The starting design is a 125-residue nanobody modelled against the corrinoid adenosyltransferase MMAB. All three of its CDR loops rest on a mostly helical surface that mixes acidic, basic and aromatic side chains.

Target sequence: MFHVTNLFKLMESTSLRKLSSKSFPKIYTKTGDKGTSATYTGERRSKDDVIFEALGSTDELSSAIGLAAEYCKDQDLISRLQQVQCVLQDIGSCVATPHSSAREAHLKNTQFTPIYTEDLENWIDRYTEELPPLKNFILPSGGLCSAHLHVARSICRRAERRVVPLVKANEISQEPLKYLNRLSDFLFTAARFAAMKDGREEKNYQRPKHLDKSDSVK

Starting nanobody: QVQLVESGGGVVQPGRSLRLSCAASGSIFEIFKWGWYRQAPGKQRELVASIFSSSGSTNYADSVKGRFTISRDNSKNTMYLQMNSLKPEDTAVYYCYARASLRGGGFLGGLGSYWGQGTQVTVSS

Folding the sequences together gives this model.
């Protein structure tokens, strides 16, 4: 077991010395810089804000997938989730180096292949063949691996929304966006598969009874 | 939920052509894979052709390669099967298949596989 308590204390000491320099607060306040008039609409953001939100959402997604994988028992699924995390790293690189950063963005965008999205689609097909037909809407449930995969699925959809503005502005290609779109479907299917492998039932949606007054009429 | 409706089936002579269509409708959804399956009397249902909506990558049964072409129109949520040089062996009920994501409501059951009710294709002399 690796003990990190002393490392944490050392890192805090270093941070305190940097805080005493008195120039520290300006380093990370670009999101508070209102040099653009876009903030007056309440809907517009600087390009740096959009990039930061896309990076943060992609990073959070990778972390959520990593957490779900810790509860996963199926080795093929664990391996595929790790491959997804590697592709998410590549998406983060695309987002961090948009086309307006010219040289690096151009090179990275030409390397994000549609094959990654096809892999997800093929994996969905393979898992779906092992799953019973889905006749009802299900609730996110079915054990810890399944539940965490559903959390990752929801975070994936937020990450997709954060990447959309960059694609619309032609700062990155459509391929990372297509990947995130399909990834939420893969995580849904993987969550169902994990529940089945854990011998757990997924709970079905049932309309709350007190909202349906028809029973009292009849 | 997603509903699939096939059209374009009928009776034709050998060597002629038919074009099947399948239109999807329903709540918020995105279809990412389409397929045509067929089932002749006394036979098991078999894949004829499939297509991924995003990439356009296709797969064909050996018995129809070069004669049948699958395509899709993502803006209309519609899939097509152009069937040329039809043979009596192509006589079957043809079923539309789709795998779809229910994007707007995703947390309540965001993925499903859907089948149409089938359309009869009869190739007779």
């Amino acid at each position: 077991m690796f003990h990190v308590t002393n490392l944490f204390k050392l890192m805090e000491s270093t941070s305190l010395r940097k805080l005493s320099s008195k120039s520290f607060p300006k380093i990370y306040t670009k999101t508070g810089d209102k040099g653009t008039s876009a903030t007056y609409t309440g809907e517009r953001r600087s390009k740096d804000d959009v990039i930061f939100e896309a990076l943060g959402s992609t990073d959070e997604l990778s972390s959520a997938i990593g957490l779900a994988a810790e509860y996963c028992k199926d080795q093929d699924l664990i391996s595929r989730l790790q491959q997804v995390q590697c592709v998410l790293q590549d998406i983060g690189s695309c987002v961090a180096t948009p086309h307006s950063s010219a040289r690096e963005a151009h090179l990275k965008n030409t390397q994000f292949t549609p094959i990654y999205t096809e892999d997800l689609e093929n994996w969905i097909d393979r898992y779906t063949e092992e799953l019973p037909p889905l006749k009802n809407f299900i609730l996110p449930s079915g054990g810890l691996c399944s539940a965490h995969l559903h959390v990752a699925r929801s975070i994936c959809r937020r990450a997709e929304r954060r990447v959309v503005p960059l694609v619309k502005a032609n700062e990155i290609s459509q391929e990372p966006l297509k990947y995130l779109n399909r990834l939420s479907d893969f995580l849904f299917t993987a969550a169902r598969f994990a529940a089945m492998k854990d011998g757990r039932e997924e709970k079905n949606y049932q309309r709350p009874k007190h909202l349906d007054k028809s029973d009292s009429v009849k | 939920q997603v509903q699939l409706v096939e059209s374009g089936g009928g009776v034709v002579q050998p060597g002629r052509s038919l074009r099947l269509s399948c239109a999807a409708s329903g709540s918020i959804f995105e279809i990412f894979k389409w397929g045509w399956y067929r089932q002749a009397p006394g036979k098991q249902r078999e894949l004829v052709a499939s297509i991924f909506s995003s990439s356009g990558s296709t797969n064909y049964a050996d018995s129809v390669k070069g004669r049948f072409t699958i395509s899709r129109d993502n803006s209309k949520n519609t899939m097509y099967l152009q069937m040329n040089s039809l043979k009596p062996e192509d006589t079957a009920v043809y079923y539309c298949y789709a795998r779809a994501s229910l994007r707007g409501g995703g947390f309540l059951g965001g993925l499903g596989s859907y089948w149409g009710q089938g359309t009869q294709v009869t190739v007779s002399s």

Residues are numbered sequentially along each chain, not by an antibody scheme. In CDR1, F32 lies against the target's E121, I124 and R182, while E30 and K33 pair with its R182 and D125. CDR2 meets target E118 and E121, and CDR3 reaches across to target F137, D185 and F188.

Every structure and outcome here is computed, not measured. Each mutant is compared with the parent, meaning the best design so far.

## Mutant 1: R103Y/L108S/G109W

In CDR3, R103 forms a salt bridge with target E160 and a hydrogen bond with N181, close to the positive R157. Binder L108 leans on target F137, which G109 only grazes. Is R103Y/L108S/G109W better, worse or a tie?

Prediction: Far worse.

The mutant has no reliable placement on the target, so there are no new contacts to interpret and no single swap to blame. The parent stays.

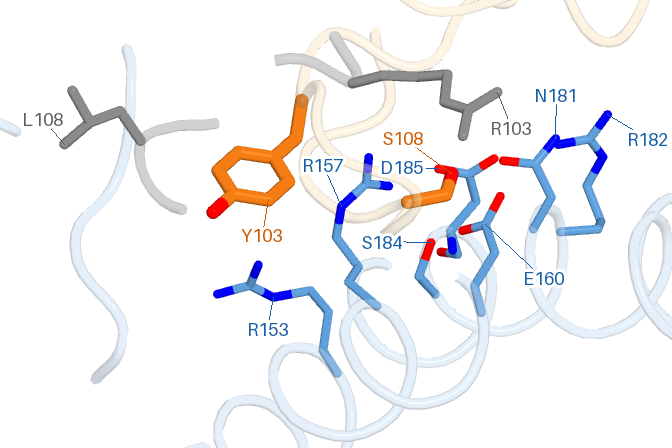
L108S and R103Y laid onto the parent's pose near target R157, E160 and N181, with old side chains gray, new ones orange and target residues blue. Only one of the repeated predictions is pictured each time, with dashes for its possible hydrogen bonds; the description keeps to bonds found in a majority of the models.

## Mutant 2: F52Y

F52, in CDR2, rests against target E121. Is binding lower or higher after F52Y?

Prediction: Higher, and F52Y joins the parent.

The tyrosine keeps that contact and adds hydrogen bonds to target N122 and D125. The ring probably already sits well, and the added hydroxyl lets it use the polar groups nearby.

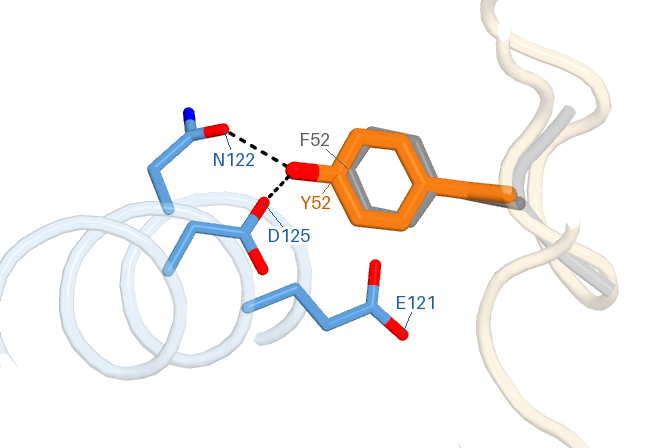
F52Y beside target E121, N122 and D125.

## Mutant 3: F32Y/S54L/S101G

CDR1's F32 sits against target E121, I124 and R182. CDR2's S54 brushes target K178, and CDR3's S101 hydrogen-bonds to target D185. Is F32Y/S54L/S101G good or bad for binding?

Prediction: Good. All three swaps carry forward.

Y32 still touches target I124 and R182, and now hydrogen-bonds to D125 and the backbone of E121. L54 settles against target N181 and R182, while G101 makes no lasting contact. The nanobody shifts, giving up some CDR3 packing. The new bonds and leucine's larger surface plausibly outweigh the losses, though this mutant cannot separate their effects.

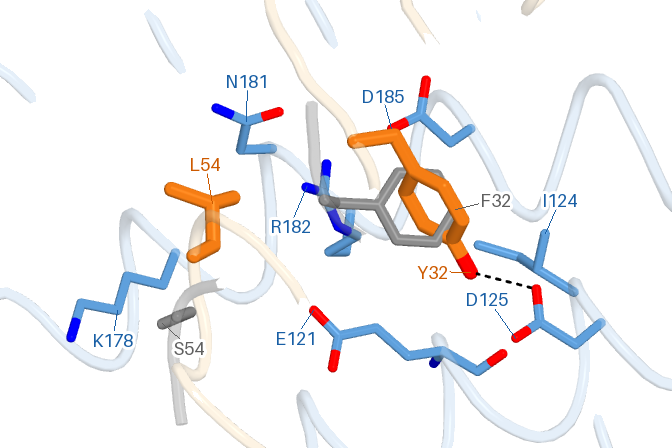
F32Y and S54L with target E121, I124, D125, N181 and R182.

## Mutant 4: S57R/L108D/G109R

These positions make only glancing contact: CDR2's S57 with target E118, CDR3's L108 with target F137, I138 and F188, and neighbouring G109 with target F188. Does S57R/L108D/G109R make a better binder?

Prediction: Yes, a far better one. It becomes the parent.

R57 forms a salt bridge with target E121 and hydrogen-bonds to N122 and the E118 backbone. D108 pairs with target R153 and touches F188, despite the acidic D185 nearby, and R109 lies against target F137. As the pose adjusts, binder R103 gains a salt bridge to target D185. Matching charges on both sides of the site is a likely reason, but the credit belongs to the set.

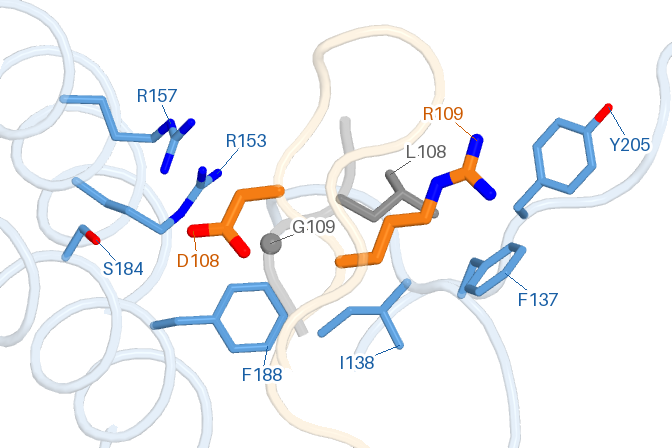
L108D and G109R among target F137, R153, R157 and F188.

## Mutant 5: L54Y

CDR2's L54 now nestles against target K178, N181 and R182. Should L54Y count as a gain-of-binding mutant?

Prediction: No, it loses a great deal of binding, and the swap is dropped.

Of those partners, tyrosine keeps only K178. The nanobody moves, and its Y32 loses the hydrogen bonds to target E121 and D125. The ring seems too bulky for the space that leucine fills.

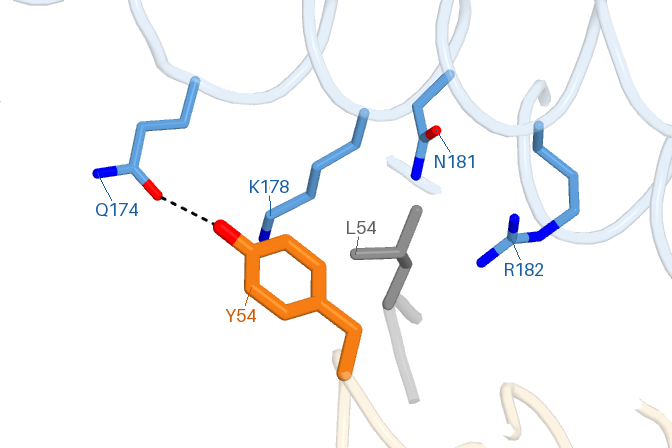
L54Y next to target K178, N181 and R182.

## Mutant 6: Y32K/R103H/L111Y

Y32 ties CDR1 to target E121 and D125. In CDR3, R103 pairs with target D185, and L111 rests against it. Does Y32K/R103H/L111Y rate as better, worse or a tie?

Prediction: Much worse. The parent is kept.

In a shifted pose, K32 forms a salt bridge with target D185, away from tyrosine's partners. H103 has no stable contact, and Y111 touches target D185 and F188. These new contacts apparently cannot replace the old network.

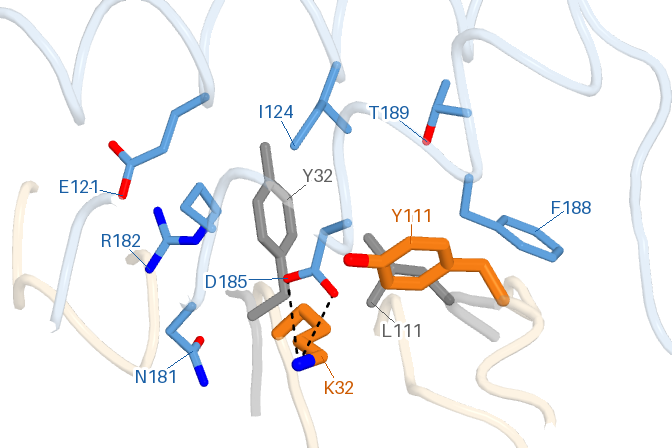
Y32K and L111Y with target E121, R182, D185 and F188.

## Mutant 7: R57S/D108L/R109Y

CDR2's R57 and CDR3's D108 form salt bridges with target E121 and R153, respectively, while R109 contacts target F137. Does binding go up or down with R57S/D108L/R109Y?

Prediction: Sharply down, so none of these swaps is kept.

Y109 spreads over target L134, N136, F137 and F188 and hydrogen-bonds to the loop's backbone. However, S57 merely touches target E118, and L108 offers a backbone hydrogen bond to target D185. The lost salt bridges and altered pose probably cost more than the tyrosine's many contacts return.

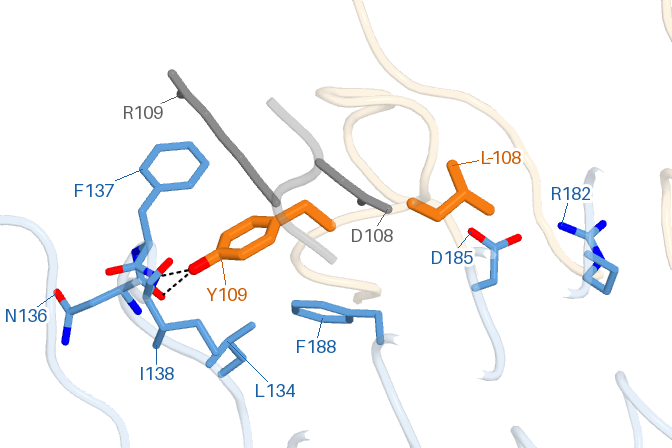
R109Y and D108L near target L134, N136, F137, D185 and F188.

## Mutant 8: R109P

R109, in CDR3, leans on target F137. Is R109P good or bad for binding?

Prediction: Very bad. The parent keeps its arginine.

Proline still touches F137, but the pose changes, breaking the salt bridges from binder R103 to target D185 and from binder D108 to target R153. Proline restricts the backbone, which may keep CDR3 from presenting its charges properly.

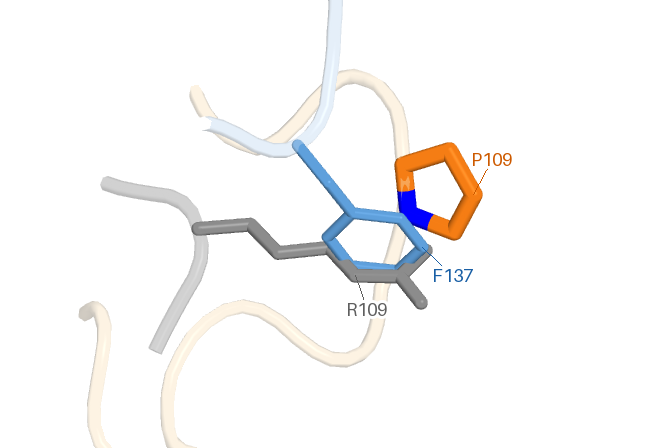
R109P at target F137, with the parent laid onto the new pose.

## Mutant 9: Y32F

CDR1's Y32 fits among target E121, I124, D125 and R182, hydrogen-bonding to D125 and the E121 backbone. Does Y32F improve the binder?

Prediction: No, it makes it far worse. Y32 stays.

Removing just the hydroxyl leaves no trustworthy pose. Phenylalanine is tolerated in the starting design, so the present arrangement seems to have come to depend on tyrosine's hydrogen bonds.

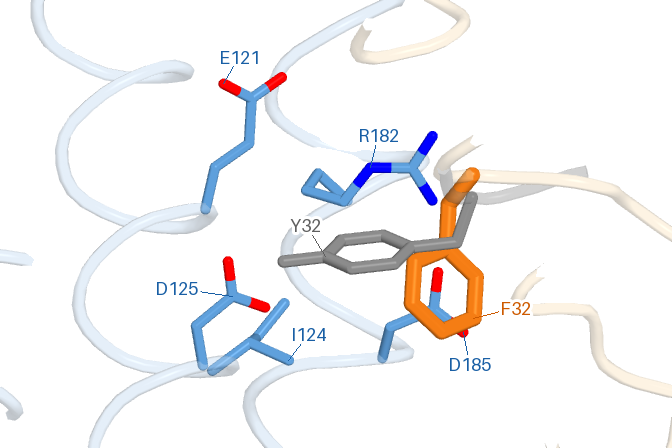
Y32F laid onto the parent's pose beside target E121, I124, D125 and R182.

## Mutant 10: S55Y/R109V/G110I

CDR2's S55 hydrogen-bonds to target E121 through both side chain and backbone. In CDR3, R109 meets target F137, and G110 skims target L134 and F188. Is S55Y/R109V/G110I a gain-of-binding mutant?

Prediction: No, it loses binding heavily, and the parent stands.

Y55 reaches a patch including target P114, T117 and K178, with a hydrogen bond to E175. I110 contacts target L134, F137 and F188, while V109 hardly engages. Binder L54, R57 and D108 each lose a contact, suggesting that the added bulk pushes the nanobody out of position.

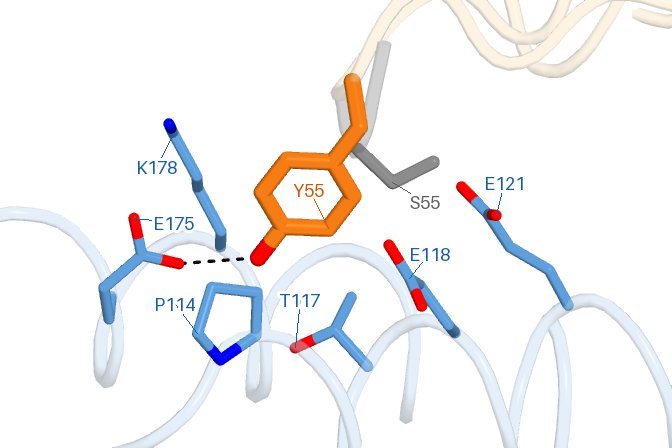
S55Y among target P114, T117, E118, E121, E175 and K178.

## Mutant 11: Y52H/L102F/G110Y

CDR2's Y52 lies against target E121 and D125, hydrogen-bonding to the latter. In CDR3, L102 has no consistent partner, and G110 just reaches target L134 and F188. Better, worse or a tie for Y52H/L102F/G110Y?

Prediction: Worse by a wide margin. The parent is unchanged.

H52 keeps the hydrogen bond, F102 finds no partner, and Y110 meets target F188. The pose moves, and binder Y32 loses packing against target E121 and D125. That loosening may explain the result, though it cannot be traced to one swap.

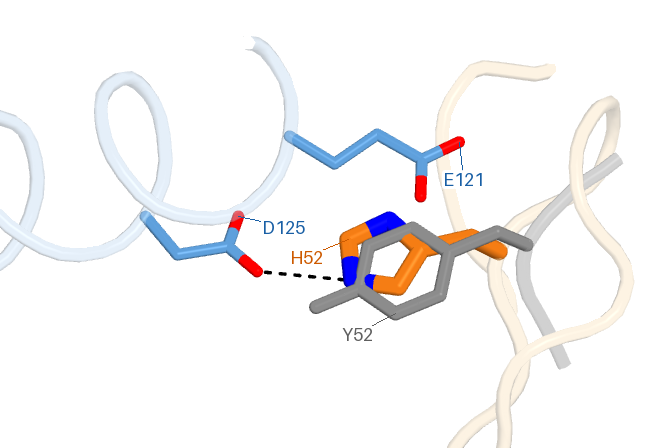
Y52H beside target E121 and D125.

## Mutant 12: R99H

In this parent, CDR3's R99 only brushes target I124, D125 and T128. Is binding lower or higher after R99H?

Prediction: Much lower, so R99 remains.

Histidine makes no lasting contact, and as the nanobody shifts, its R57 loses the hydrogen bond to the target's E118 backbone. The contacts do not explain so large a drop.

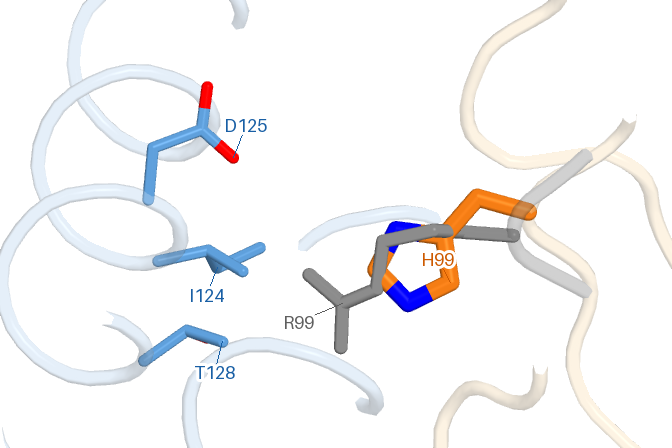
R99H near target I124, D125 and T128.

## Mutant 13: Y32D/R103Y/D108L

CDR1's Y32 hydrogen-bonds to target E121 and D125, while CDR3's R103 and D108 pair with target D185 and R153. Is Y32D/R103Y/D108L good or bad for binding?

Prediction: Very bad, and the swaps are discarded.

D32 pairs with target R182 but sits near the negative D185. Y103 rests on target R157, and L108 scarcely reaches the loop around target F137. Losing the Y32 network together with both CDR3 salt bridges is the likely cause.

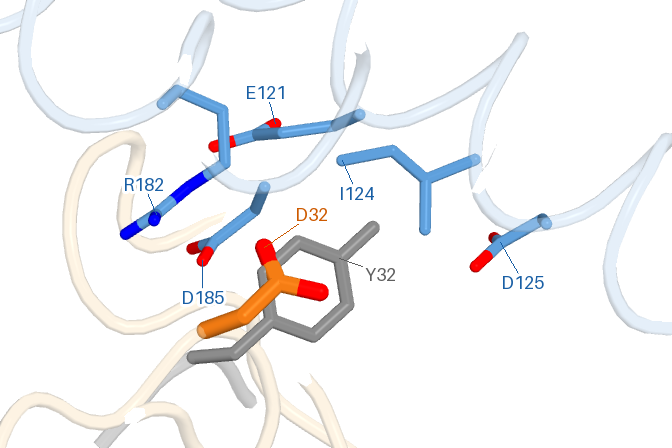
Y32D with target E121, D125, R182 and D185.

## Mutant 14: R99Y

CDR3's R99 lies at the fringe of target I124, D125 and T128. Does R99Y make this a better binder?

Prediction: No, a far worse one. The parent carries on.

Tyrosine settles on target T128, but the pose shifts, and binder E30 and Y32 lose hydrogen bonds to target N181 and E121. Since histidine also fares badly, arginine may help indirectly, by supporting loop shape or placing positive charge near target D125.

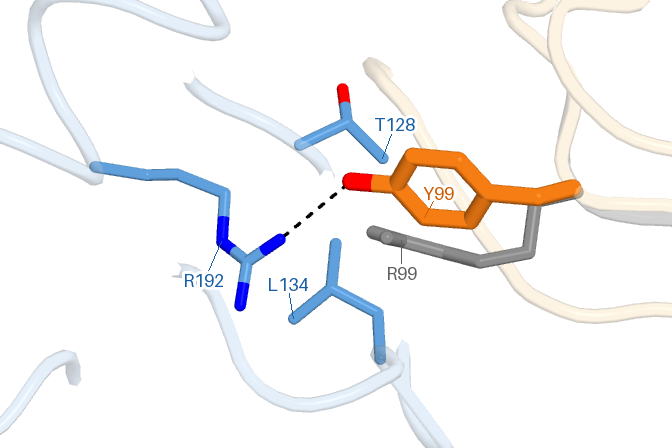
R99Y near target T128, L134 and R192, with the parent laid onto the new pose.

## Mutant 15: Y52W/R57W/G110F

In CDR2, Y52 hydrogen-bonds to target D125, and R57 engages target E118, E121 and N122. CDR3's G110 grazes target L134 and F188. Does Y52W/R57W/G110F qualify as a gain of binding?

Prediction: No, it is a large loss, and the parent stays.

No dependable pose emerges. Three large rings may crowd the interface while removing useful polar contacts, but there is no reliable structure to confirm that.

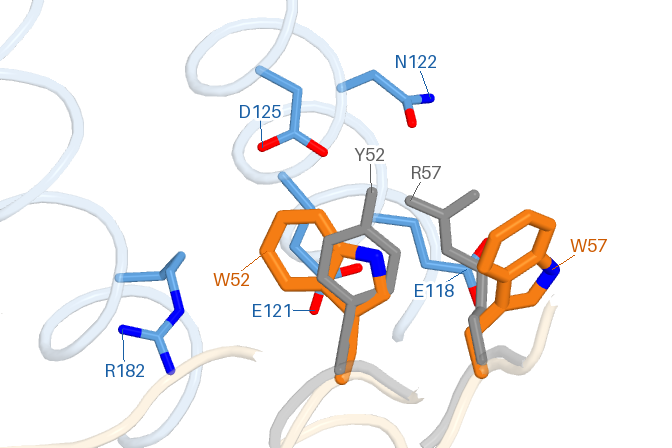
R57W and Y52W laid onto the parent's pose near target E118, E121, N122 and D125.

## What this target wants

The best design is mutant 4, which carries F32Y/F52Y/S54L/S57R/S101G/L108D/G109R and is predicted to bind far better than the start, with a confidently modelled interface.

Final nanobody: QVQLVESGGGVVQPGRSLRLSCAASGSIFEIYKWGWYRQAPGKQRELVASIYSLSGRTNYADSVKGRFTISRDNSKNTMYLQMNSLKPEDTAVYYCYARAGLRGGGFDRGLGSYWGQGTQVTVSS

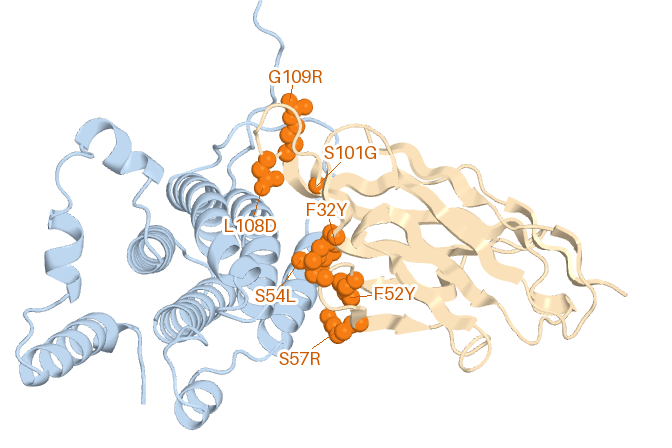
The final complex, with MMAB pale blue, the nanobody pale orange and side chains that differ from the start as orange spheres.

The predictions favor tyrosines at binder positions 32 and 52, where a ring can pack against the target's acidic helix and a hydroxyl can bond to D125. Single swaps support both. They also favor leucine over tyrosine at 54, against target K178, N181 and R182.

Around that core, the predictions favor complementary charges: binder R57 facing target E121, D108 facing target R153, and R103 facing target D185, although these were only changed in combinations. Binder E30 and K33 add polar contacts but were never varied. Arginine is also preferred at 99 and 109, despite its modest contacts there.

The swaps to avoid are those that remove the hydroxyl at 32, put a ring at 54 or 99, or place proline at 109. Combinations that add bulk at 110 also fare poorly. On this surface, new contacts in one spot often fail to pay for disturbing the modelled hydrogen bonds and salt bridges elsewhere.